Antibody changes at the surface of a Bacilli RNA-binding protein

The target is an RNA-binding protein from Bacilli, possibly one domain of it: MKTHYLKIAPIFYRDVVSGKKKFEIRVNDRNFLEGDHLILHEYENGEYTGNEVEVLVTYIPDFPLPDDYVVMGIELYKEESQ

The starting binder is an antibody Fv: VH: DVQLQESGPSLVKPSQTLSLTCSVTGDSISSGMWSWIRKFPGNRLEYMGYVRDGGSTNYNPSLKSRISITRDTSKNQYYLDLNSVTTEDTATYYCANLIKQYWGQGTLVTVSA VL: DIVLTQSPATLSVTPGNSVSLSCRASQSIDDLLHWYQQKSHESPRLLIKFASVLMSGIPSRFSGSGSGTDFTLSINSVETEDFGMYFCQQLYDDNYTFGGGTKLEIK

Computed backbone of the complex, before any changes:
């Protein structure tokens, strides 16, 4: 399982954190796999805002998309407490 | 306050297995990414690999045939095993969480006949 | 494998002067590069994340720039506590390789 650092625009960041957005669509330039972790860093106007969220890739449909895009089902990563 | 502490032998003979323990206090190793890094006498740093959730690992390809990183979540410890060591494995070994920037103080391991 | 090449290997500077340290990647890594400082007998300390974002508690005389393959760490008006080793590290893939390091020493 790999950990990938990705940028995310503020509107999508908010929707991921709230649980509204449960997927990511990306060019598969990293060979994303189910079970991978994505660290999504909020990025606007050429700058990082300082906010980030980690998600787990739960599902990648076996459905070819043009231009090497991939759809990834995601869920918020919950660090184990205690 | 989170602390990482390396422990293990300071001297290992060639061809043996180098085994180190990282003891973690103040955070749980059950989740997150927990790494080993080493610094050679010439001040070069080498990333060795990590263990994370479910015991999943990823290793530096240059070490892949010799390295094992494991954990014991009940003890809140994770481990480095490096097989078939040579004098070129003499280094200061650090445990670290690179996402949260937790670092141990480092432990020098010398590989010598 | 992503190789990071740091130059120069050693940089001698008089305190008060400014310096720039170079890190070059063997392929584009976007801005996924961190800069660390390591002083003698200490663990590495993260100075700059994502090429240009200064970590909390790091003096403003440190700055980073670059994207793609060419990256620079700048220290404006070097102070005596700044001497030591400096490393870049890539985060593009999860073999988080380090550069070979630059030693910053007193001239």
């Amino acid at each position: 399982m790999k950990t990938h650092y990705l940028k995310i625009a503020p509107i999508f960041y908010r929707d991921v954190v709230s649980g509204k957005k449960k997927f990511e669509i990306r060019v598969n330039d990293r060979n994303f796999l189910e079970g991978d972790h994505l660290i999504l860093h909020e990025y606007e106007n050429g700058e990082y805002t300082g906010n980030e969220v980690e998600v787990l890739v739960t599902y990648i449909p076996d459905f070819p998309l043009p231009d090497d895009y991939v759809v990834m089902g995601i869920e918020l990563y919950k660090e184990e407490s205690q | 306050d989170v602390q990482l502490q390396e422990s293990g032998p300071s001297l290992v003979k060639p061809s043996q297995t180098l085994s180190l323990t990282c003891s973690v206090t103040g955070d749980s190793i059950s989740s997150g990414m927990w790494s080993w890094i080493r610094k050679f006498p010439g001040n070069r740093l080498e990333y060795m690999g990590y263990v994370r959730d479910g015991g999943s690992t990823n290793y530096n390809p240059s070490l892949k045939s010799r390295i094992s990183i494991t954990r014991d979540t009940s003890k809140n410890q994770y481990y480095l095993d490096l097989n078939s060591v040579t004098t070129e494995d003499t280094a200061t070994y650090y445990c670290a969480n690179l996402i949260k920037q937790y670092w141990g103080q480092g432990t020098l391991v010398t590989v010598s006949a | 494998d992503i190789v990071l090449t740091q130059s120069p290997a050693t940089l001698s500077v008089t305190p008060g002067n400014s310096v720039s340290l170079s890190c070059r990647a063997s392929q584009s890594i976007d801005d996924l590069l961190h800069w660390y400082q390591q002083k003698s007998h200490e663990s590495p300390r993260l100075l700059i994340k994502f090429a240009s974002v200064l970590m909390s508690g790091i003096p403003s005389r440190f700055s980073g720039s670059g994207s793609g393959t060419d990256f620079t760490l700048s220290i404006n008006s070097v102070e005596t506590e700044d001497f030591g080793m400096y490393f870049c590290q890539q985060l593009y893939d999860d073999n988080y390789t380090f550069g070979g390091g630059t030693k910053l020493e007193i001239k």

The site combines target strands bearing Thr3, Tyr5, Lys7, His37, Ile39, Glu52 and Glu54 with loop residues including Met1, Lys2, Arg30, Tyr48 and the stretch from Tyr77 to Gln82. HC and LC mark the antibody's heavy and light chains, each numbered sequentially, and unmarked residues belong to the target. All structures and binding effects here are computed, not measured, and may be mistaken.

Q: What happens when HC Arg52 changes to Lys?

A: The design ranks far lower than the start. In CDR-H2, the arginine hydrogen-bonds to Thr3 and His37, rests against His37 and forms a salt bridge with Glu54. The lysine design cannot be placed reliably, which suggests that positive charge alone cannot replace arginine's broad, flat end.

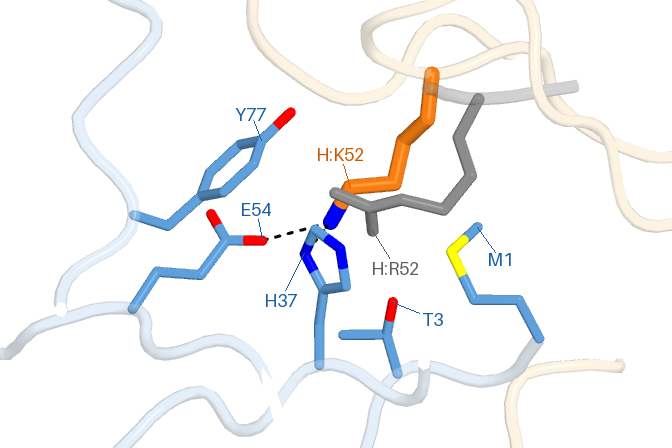
HC Arg52 to Lys near Thr3, His37 and Glu54, with the old side chain gray, the new one orange and target residues blue. These views use one predicted model apiece and draw its polar contacts as dashes; the text goes by what most predictions agree on, which may be fewer bonds.

Q: How do HC Asp53 to Ile and HC Lys100 to Tyr fare together?

A: They rank worse. The aspartate touches and hydrogen-bonds to Tyr77, while the lysine pairs with Glu79. Neither replacement keeps the charge, but with an uncertain binding geometry and both changes made at once, neither can be singled out.

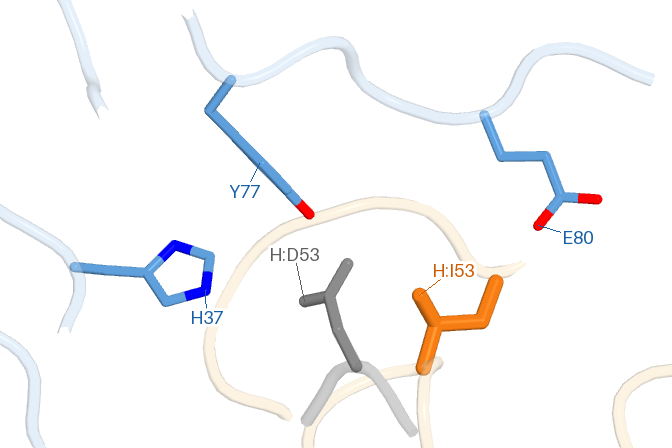
HC Asp53 to Ile, overlaid on the earlier design's pose, near His37, Tyr77 and Glu80.

Q: What about LC Leu91 to Asp?

A: This design ranks much lower. The CDR-L3 leucine lies against the Tyr5 ring, and the aspartate version yields no dependable model of the complex. Burying a charge against an aromatic ring is plausibly costly.

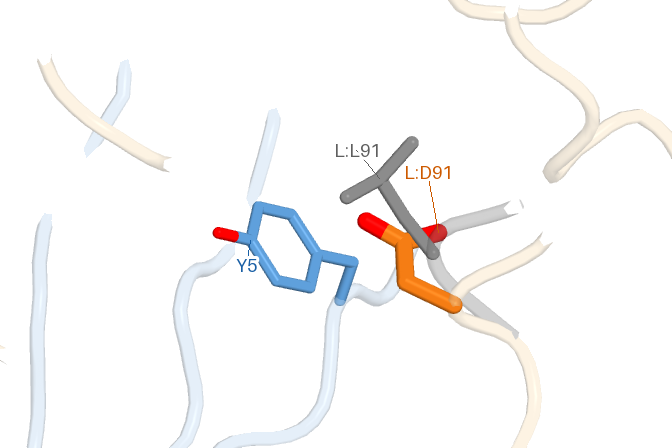
LC Leu91 to Asp beside Tyr5.

Q: What follows from HC Ile99 to Arg?

A: It ranks higher and becomes the current lead. Like isoleucine, this CDR-H3 arginine contacts Ile39, but it also forms salt bridges with Glu52 and Glu54. Those probably outweigh the hydrogen bonds lost elsewhere, from HC Ser31 to Glu80, HC Gly32 to Tyr77 and HC Tyr50 to Met1.

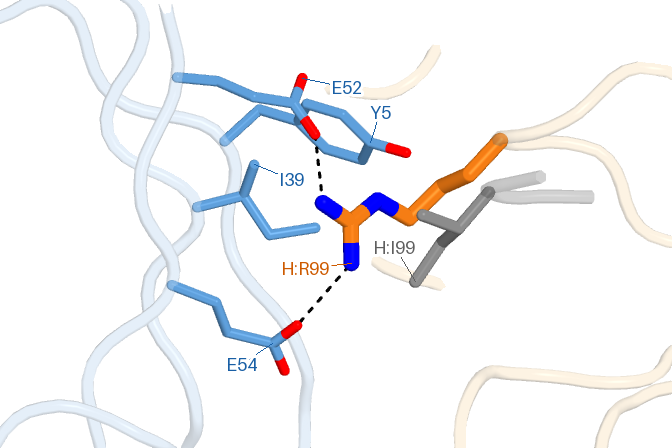
HC Ile99 to Arg among Tyr5, Ile39, Glu52 and Glu54.

Q: How does LC Leu32 to Ile compare with the current lead?

A: The change is predicted to destabilize the complex. Both side chains sit against Tyr5 from CDR-L1, so the contacts offer no explanation. Isoleucine branches closer to the backbone and may fit less comfortably.

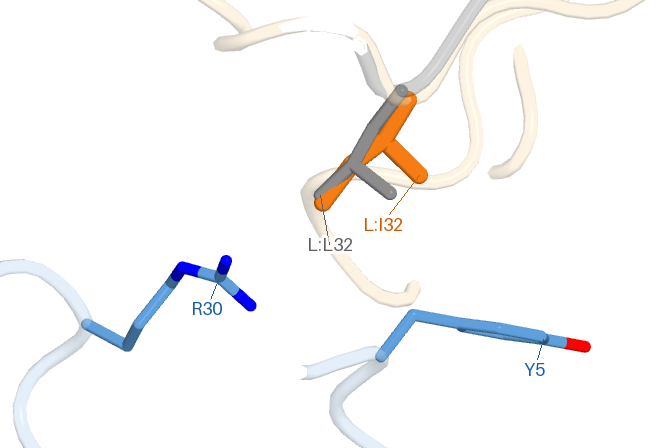
LC Leu32 to Ile near Tyr5 and Arg30.

Q: And HC Ser31 to Leu?

A: The ranking stays about level, so serine remains. In the current lead it only grazes Tyr77, Glu79 and Glu80. Leucine settles against the glutamates, and LC Asp93 gains a salt bridge with Lys2, without net benefit.

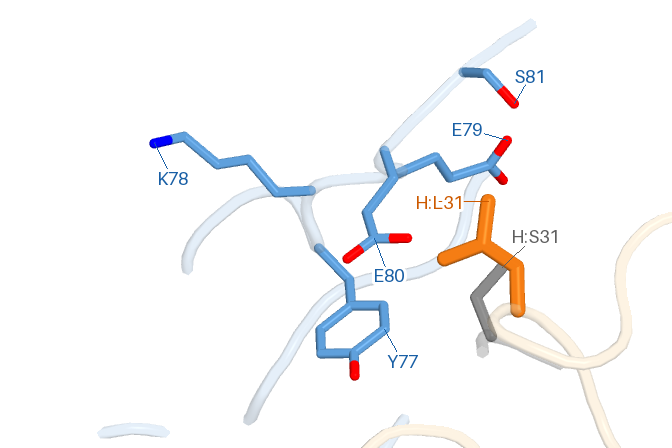
HC Ser31 to Leu beside Tyr77, Glu79 and Glu80.

Q: What does HC Arg52 to Phe do?

A: It is predicted to be tolerated, though it is not adopted. Phenylalanine keeps contact with Met1 and His37 but gives up arginine's hydrogen bonds and Glu54 salt bridge, and HC Ser56 leaves Met1. A flat group against His37 may matter more than charge. The comparison with lysine is imperfect, however, because HC Arg99 now also engages Glu54.

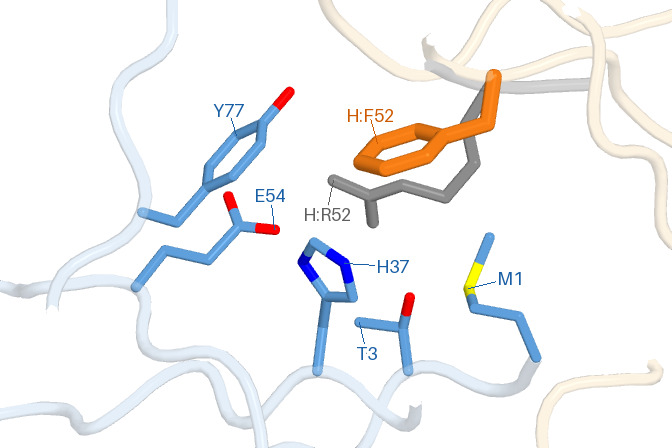
HC Arg52 to Phe near Met1, Thr3, His37 and Glu54.

Q: Where does LC Leu91 to Ile rank?

A: About even with the current lead, which stands. Isoleucine preserves the Tyr5 contact, while LC Tyr92 gains a hydrogen bond to Arg30 and HC Ser56 loses touch with Met1. Taken with the aspartate result, this suggests a need for nonpolar character more than one exact shape.

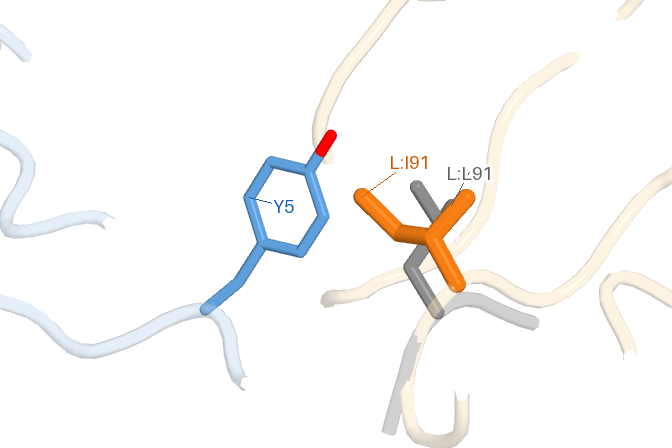
LC Leu91 to Ile beside Tyr5.

Q: What comes of HC Ser56 to Ile?

A: The design ranks much the same and is set aside. Either residue touches Met1. LC Asp93 picks up a salt bridge with Lys2, but HC Arg52 loses its Met1 contact, and the extra hydrocarbon brings no evident advantage.

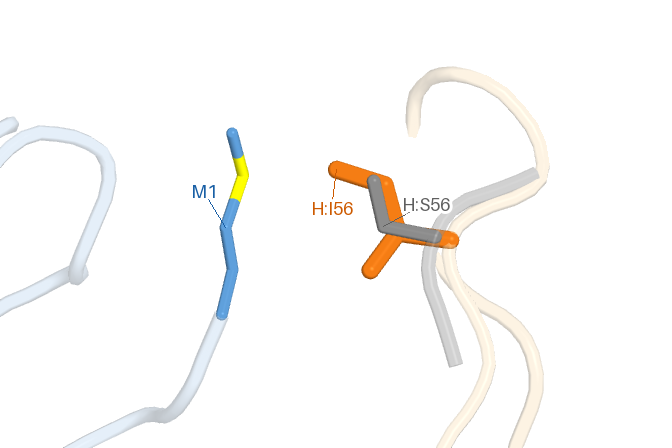
HC Ser56 to Ile beside Met1.

Q: And next door, HC Thr57 to Ile?

A: The change is predicted to be neutral and is not kept. Threonine has no consistent contact with the target and isoleucine merely brushes Met1, so this position probably contributes little.

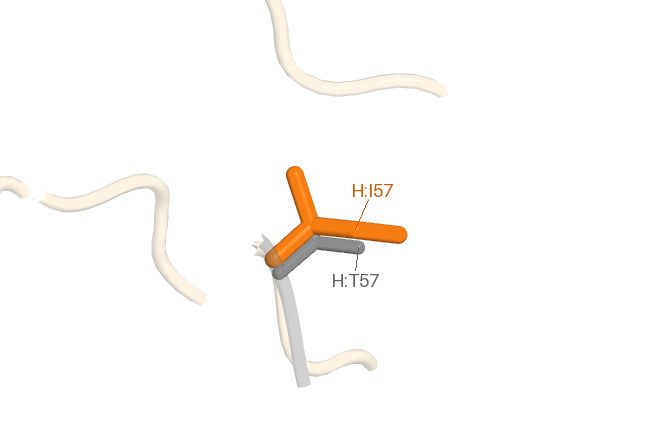
HC Thr57 to Ile, with no target residue near enough to draw.

Q: What is the combined effect of HC Ser30 to Val and HC Met33 to Glu?

A: The design ranks far higher and takes over as the current lead. In CDR-H1, valine rests on Glu80 and glutamate hydrogen-bonds to Thr3, partners their predecessors scarcely reach. The hydrogen bonds from HC Ser31 to the Glu80 backbone and from the HC Gly32 backbone to Tyr77 return, and LC Asp93 pairs with Lys2. The loop appears better seated, though the credit cannot be divided between the changes.

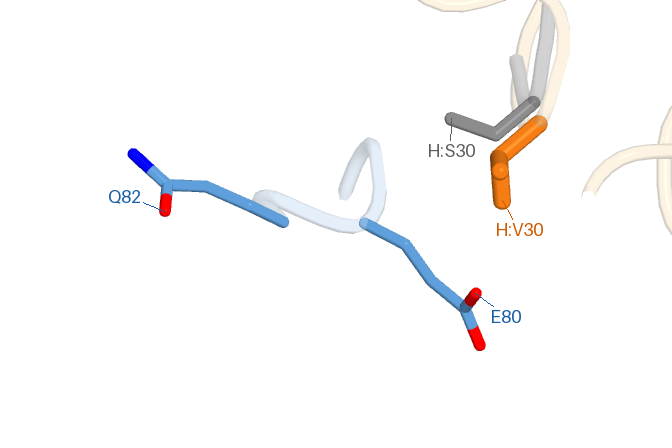
HC Ser30 to Val near Glu80 and Gln82.

Q: In this setting, what does HC Ser31 to Lys do?

A: It ranks lower. Lysine keeps the contact with Glu79 but forms no salt bridge, and serine's hydrogen bond to the Glu80 backbone disappears, as does the HC Gly32 bond to Tyr77. Leucine is tolerated in the earlier setting, where these bonds are absent, so their loss may matter more than size itself.

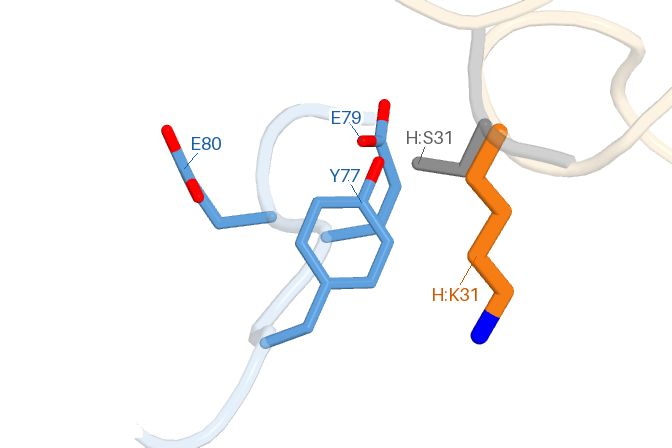
HC Ser31 to Lys near Tyr77, Glu79 and Glu80.

Q: How does LC Asp94 to His fare?

A: It ranks about the same, leaving the current lead in place. Histidine still touches Lys2 but lacks the CDR-L3 aspartate's salt bridge to it and hydrogen bond to the Thr3 backbone. HC Tyr50 regains its bond to the Met1 backbone, while the HC Gly32 bond to Tyr77 and the LC Asp93 pairing with Lys2 go. Negative charge seems dispensable here.

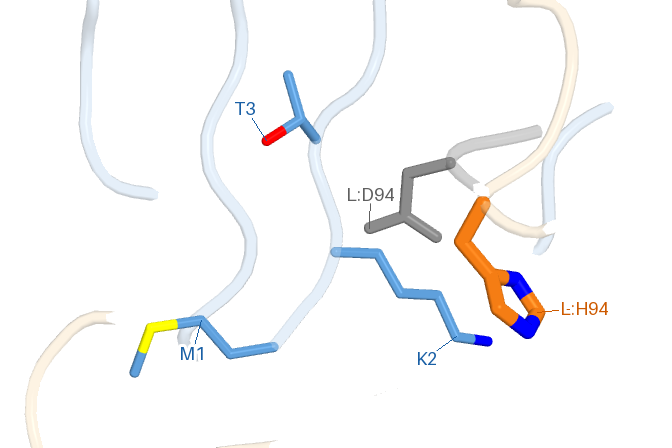
LC Asp94 to His near Met1, Lys2 and Thr3.

Q: What about LC Asp31 to Leu?

A: The change is predicted to be damaging. Aspartate forms a salt bridge with Lys7 and both touches and hydrogen-bonds to Tyr48, whereas leucine contacts Tyr43 instead. LC Asp30 switches its salt bridge from Arg30 to Lys7, and LC Tyr92 hydrogen-bonds to Arg30, but this rearrangement apparently cannot compensate.

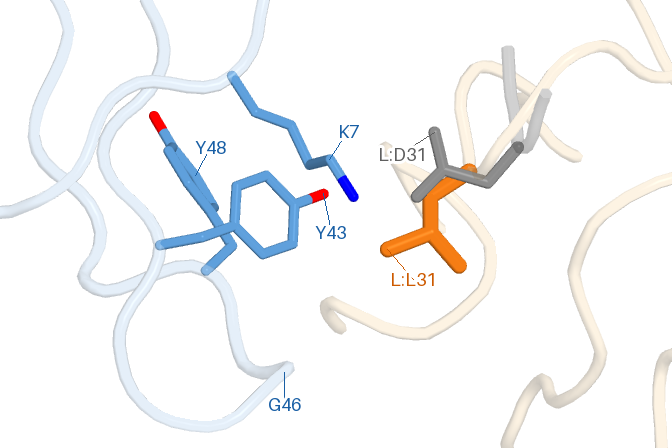
LC Asp31 to Leu among Lys7, Tyr43 and Tyr48.

Q: What results from HC Gly32 to Arg?

A: The ranking hardly moves, and glycine stays. Arginine retains the backbone hydrogen bond to Tyr77, lies against Tyr77 and Glu79, and adds salt bridges with Glu54 and Glu79. These gains go unrewarded, perhaps because both glutamates already have positive partners.

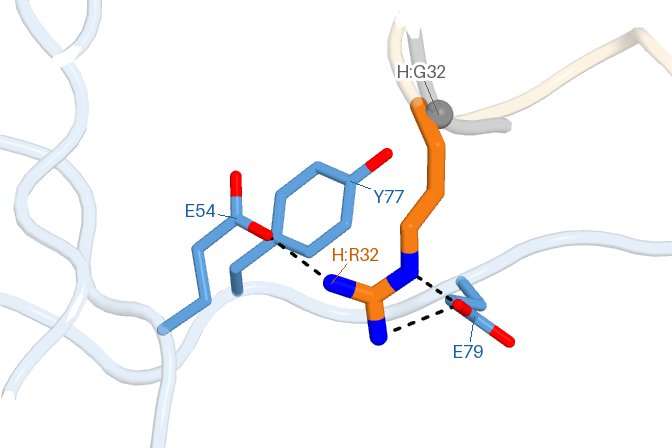
HC Gly32 to Arg among Glu54, Tyr77 and Glu79.

Q: What happens with LC Asp94 to Ser?

A: This design ranks better and becomes the current lead. Serine drops the Lys2 salt bridge but keeps the Lys2 contact and the hydrogen bond to the Thr3 backbone, and HC Tyr50 bonds to the Met1 backbone again. Histidine also restores that Met1 bond, so serine's advantage may lie in doing so without sacrificing other hydrogen bonds.

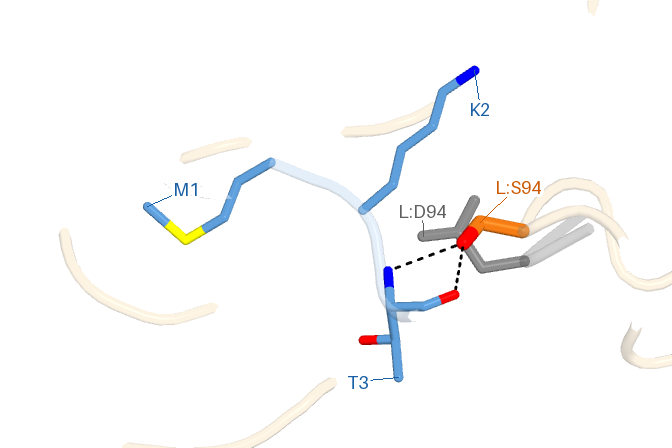
LC Asp94 to Ser near Met1, Lys2 and Thr3.

Q: How does HC Ser28 to Thr compare?

A: It ranks about equally and is not carried forward. The contact shifts from Ser81 to Glu80, apparently an even trade at the interface's edge.

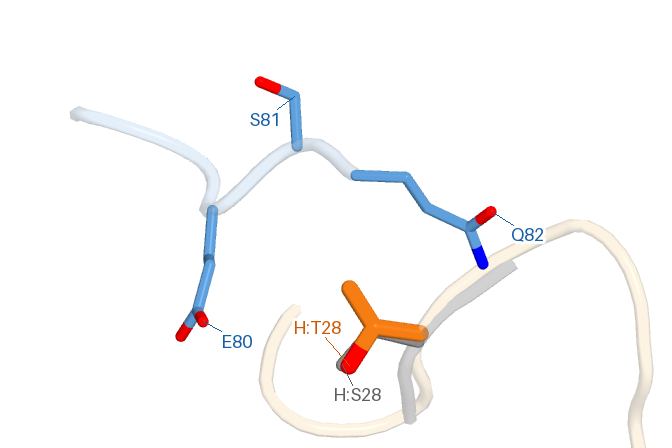
HC Ser28 to Thr near Glu80, Ser81 and Gln82.

The best design overall carries HC Ser30 to Val, HC Met33 to Glu, HC Ile99 to Arg and LC Asp94 to Ser. It ranks far above the start, and its interface is modelled with confidence.

Its sequence is: VH: DVQLQESGPSLVKPSQTLSLTCSVTGDSIVSGEWSWIRKFPGNRLEYMGYVRDGGSTNYNPSLKSRISITRDTSKNQYYLDLNSVTTEDTATYYCANLRKQYWGQGTLVTVSA VL: DIVLTQSPATLSVTPGNSVSLSCRASQSIDDLLHWYQQKSHESPRLLIKFASVLMSGIPSRFSGSGSGTDFTLSINSVETEDFGMYFCQQLYDSNYTFGGGTKLEIK

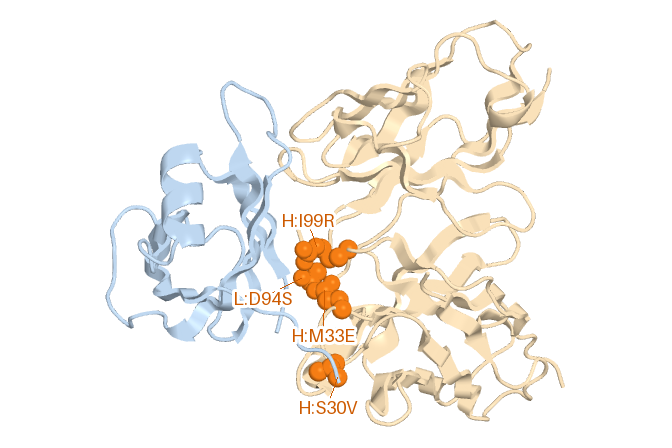
The whole final complex, with the target pale blue, the binder pale orange and side chains that differ from the start as orange spheres.

For this target, the predictions favor nonpolar cover over Tyr5, with leucine at LC 32 and leucine or isoleucine at LC 91, alongside LC Phe50. They favor complementary charges at particular places: HC Arg99 reaching past Ile39 to Glu52 and Glu54, and LC Asp31 facing Lys7 and Tyr48. HC 52 appears to suit a flat group against His37, either arginine or phenylalanine.

Near the ends of the target chain, the models favor HC Val30 together with HC Glu33, and serines at HC 31 and LC 94 that hydrogen-bond to the target backbone. HC Asp53 and HC Lys100 are best retained, although they are tested only jointly.

The predictions argue against lysine at HC 31 or HC 52, aspartate at LC 91, isoleucine at LC 32 and leucine at LC 31. Added bulk at HC 28, HC 56 or HC 57 brings no predicted gain, nor does another positive charge at HC 32, facing glutamates that are already paired.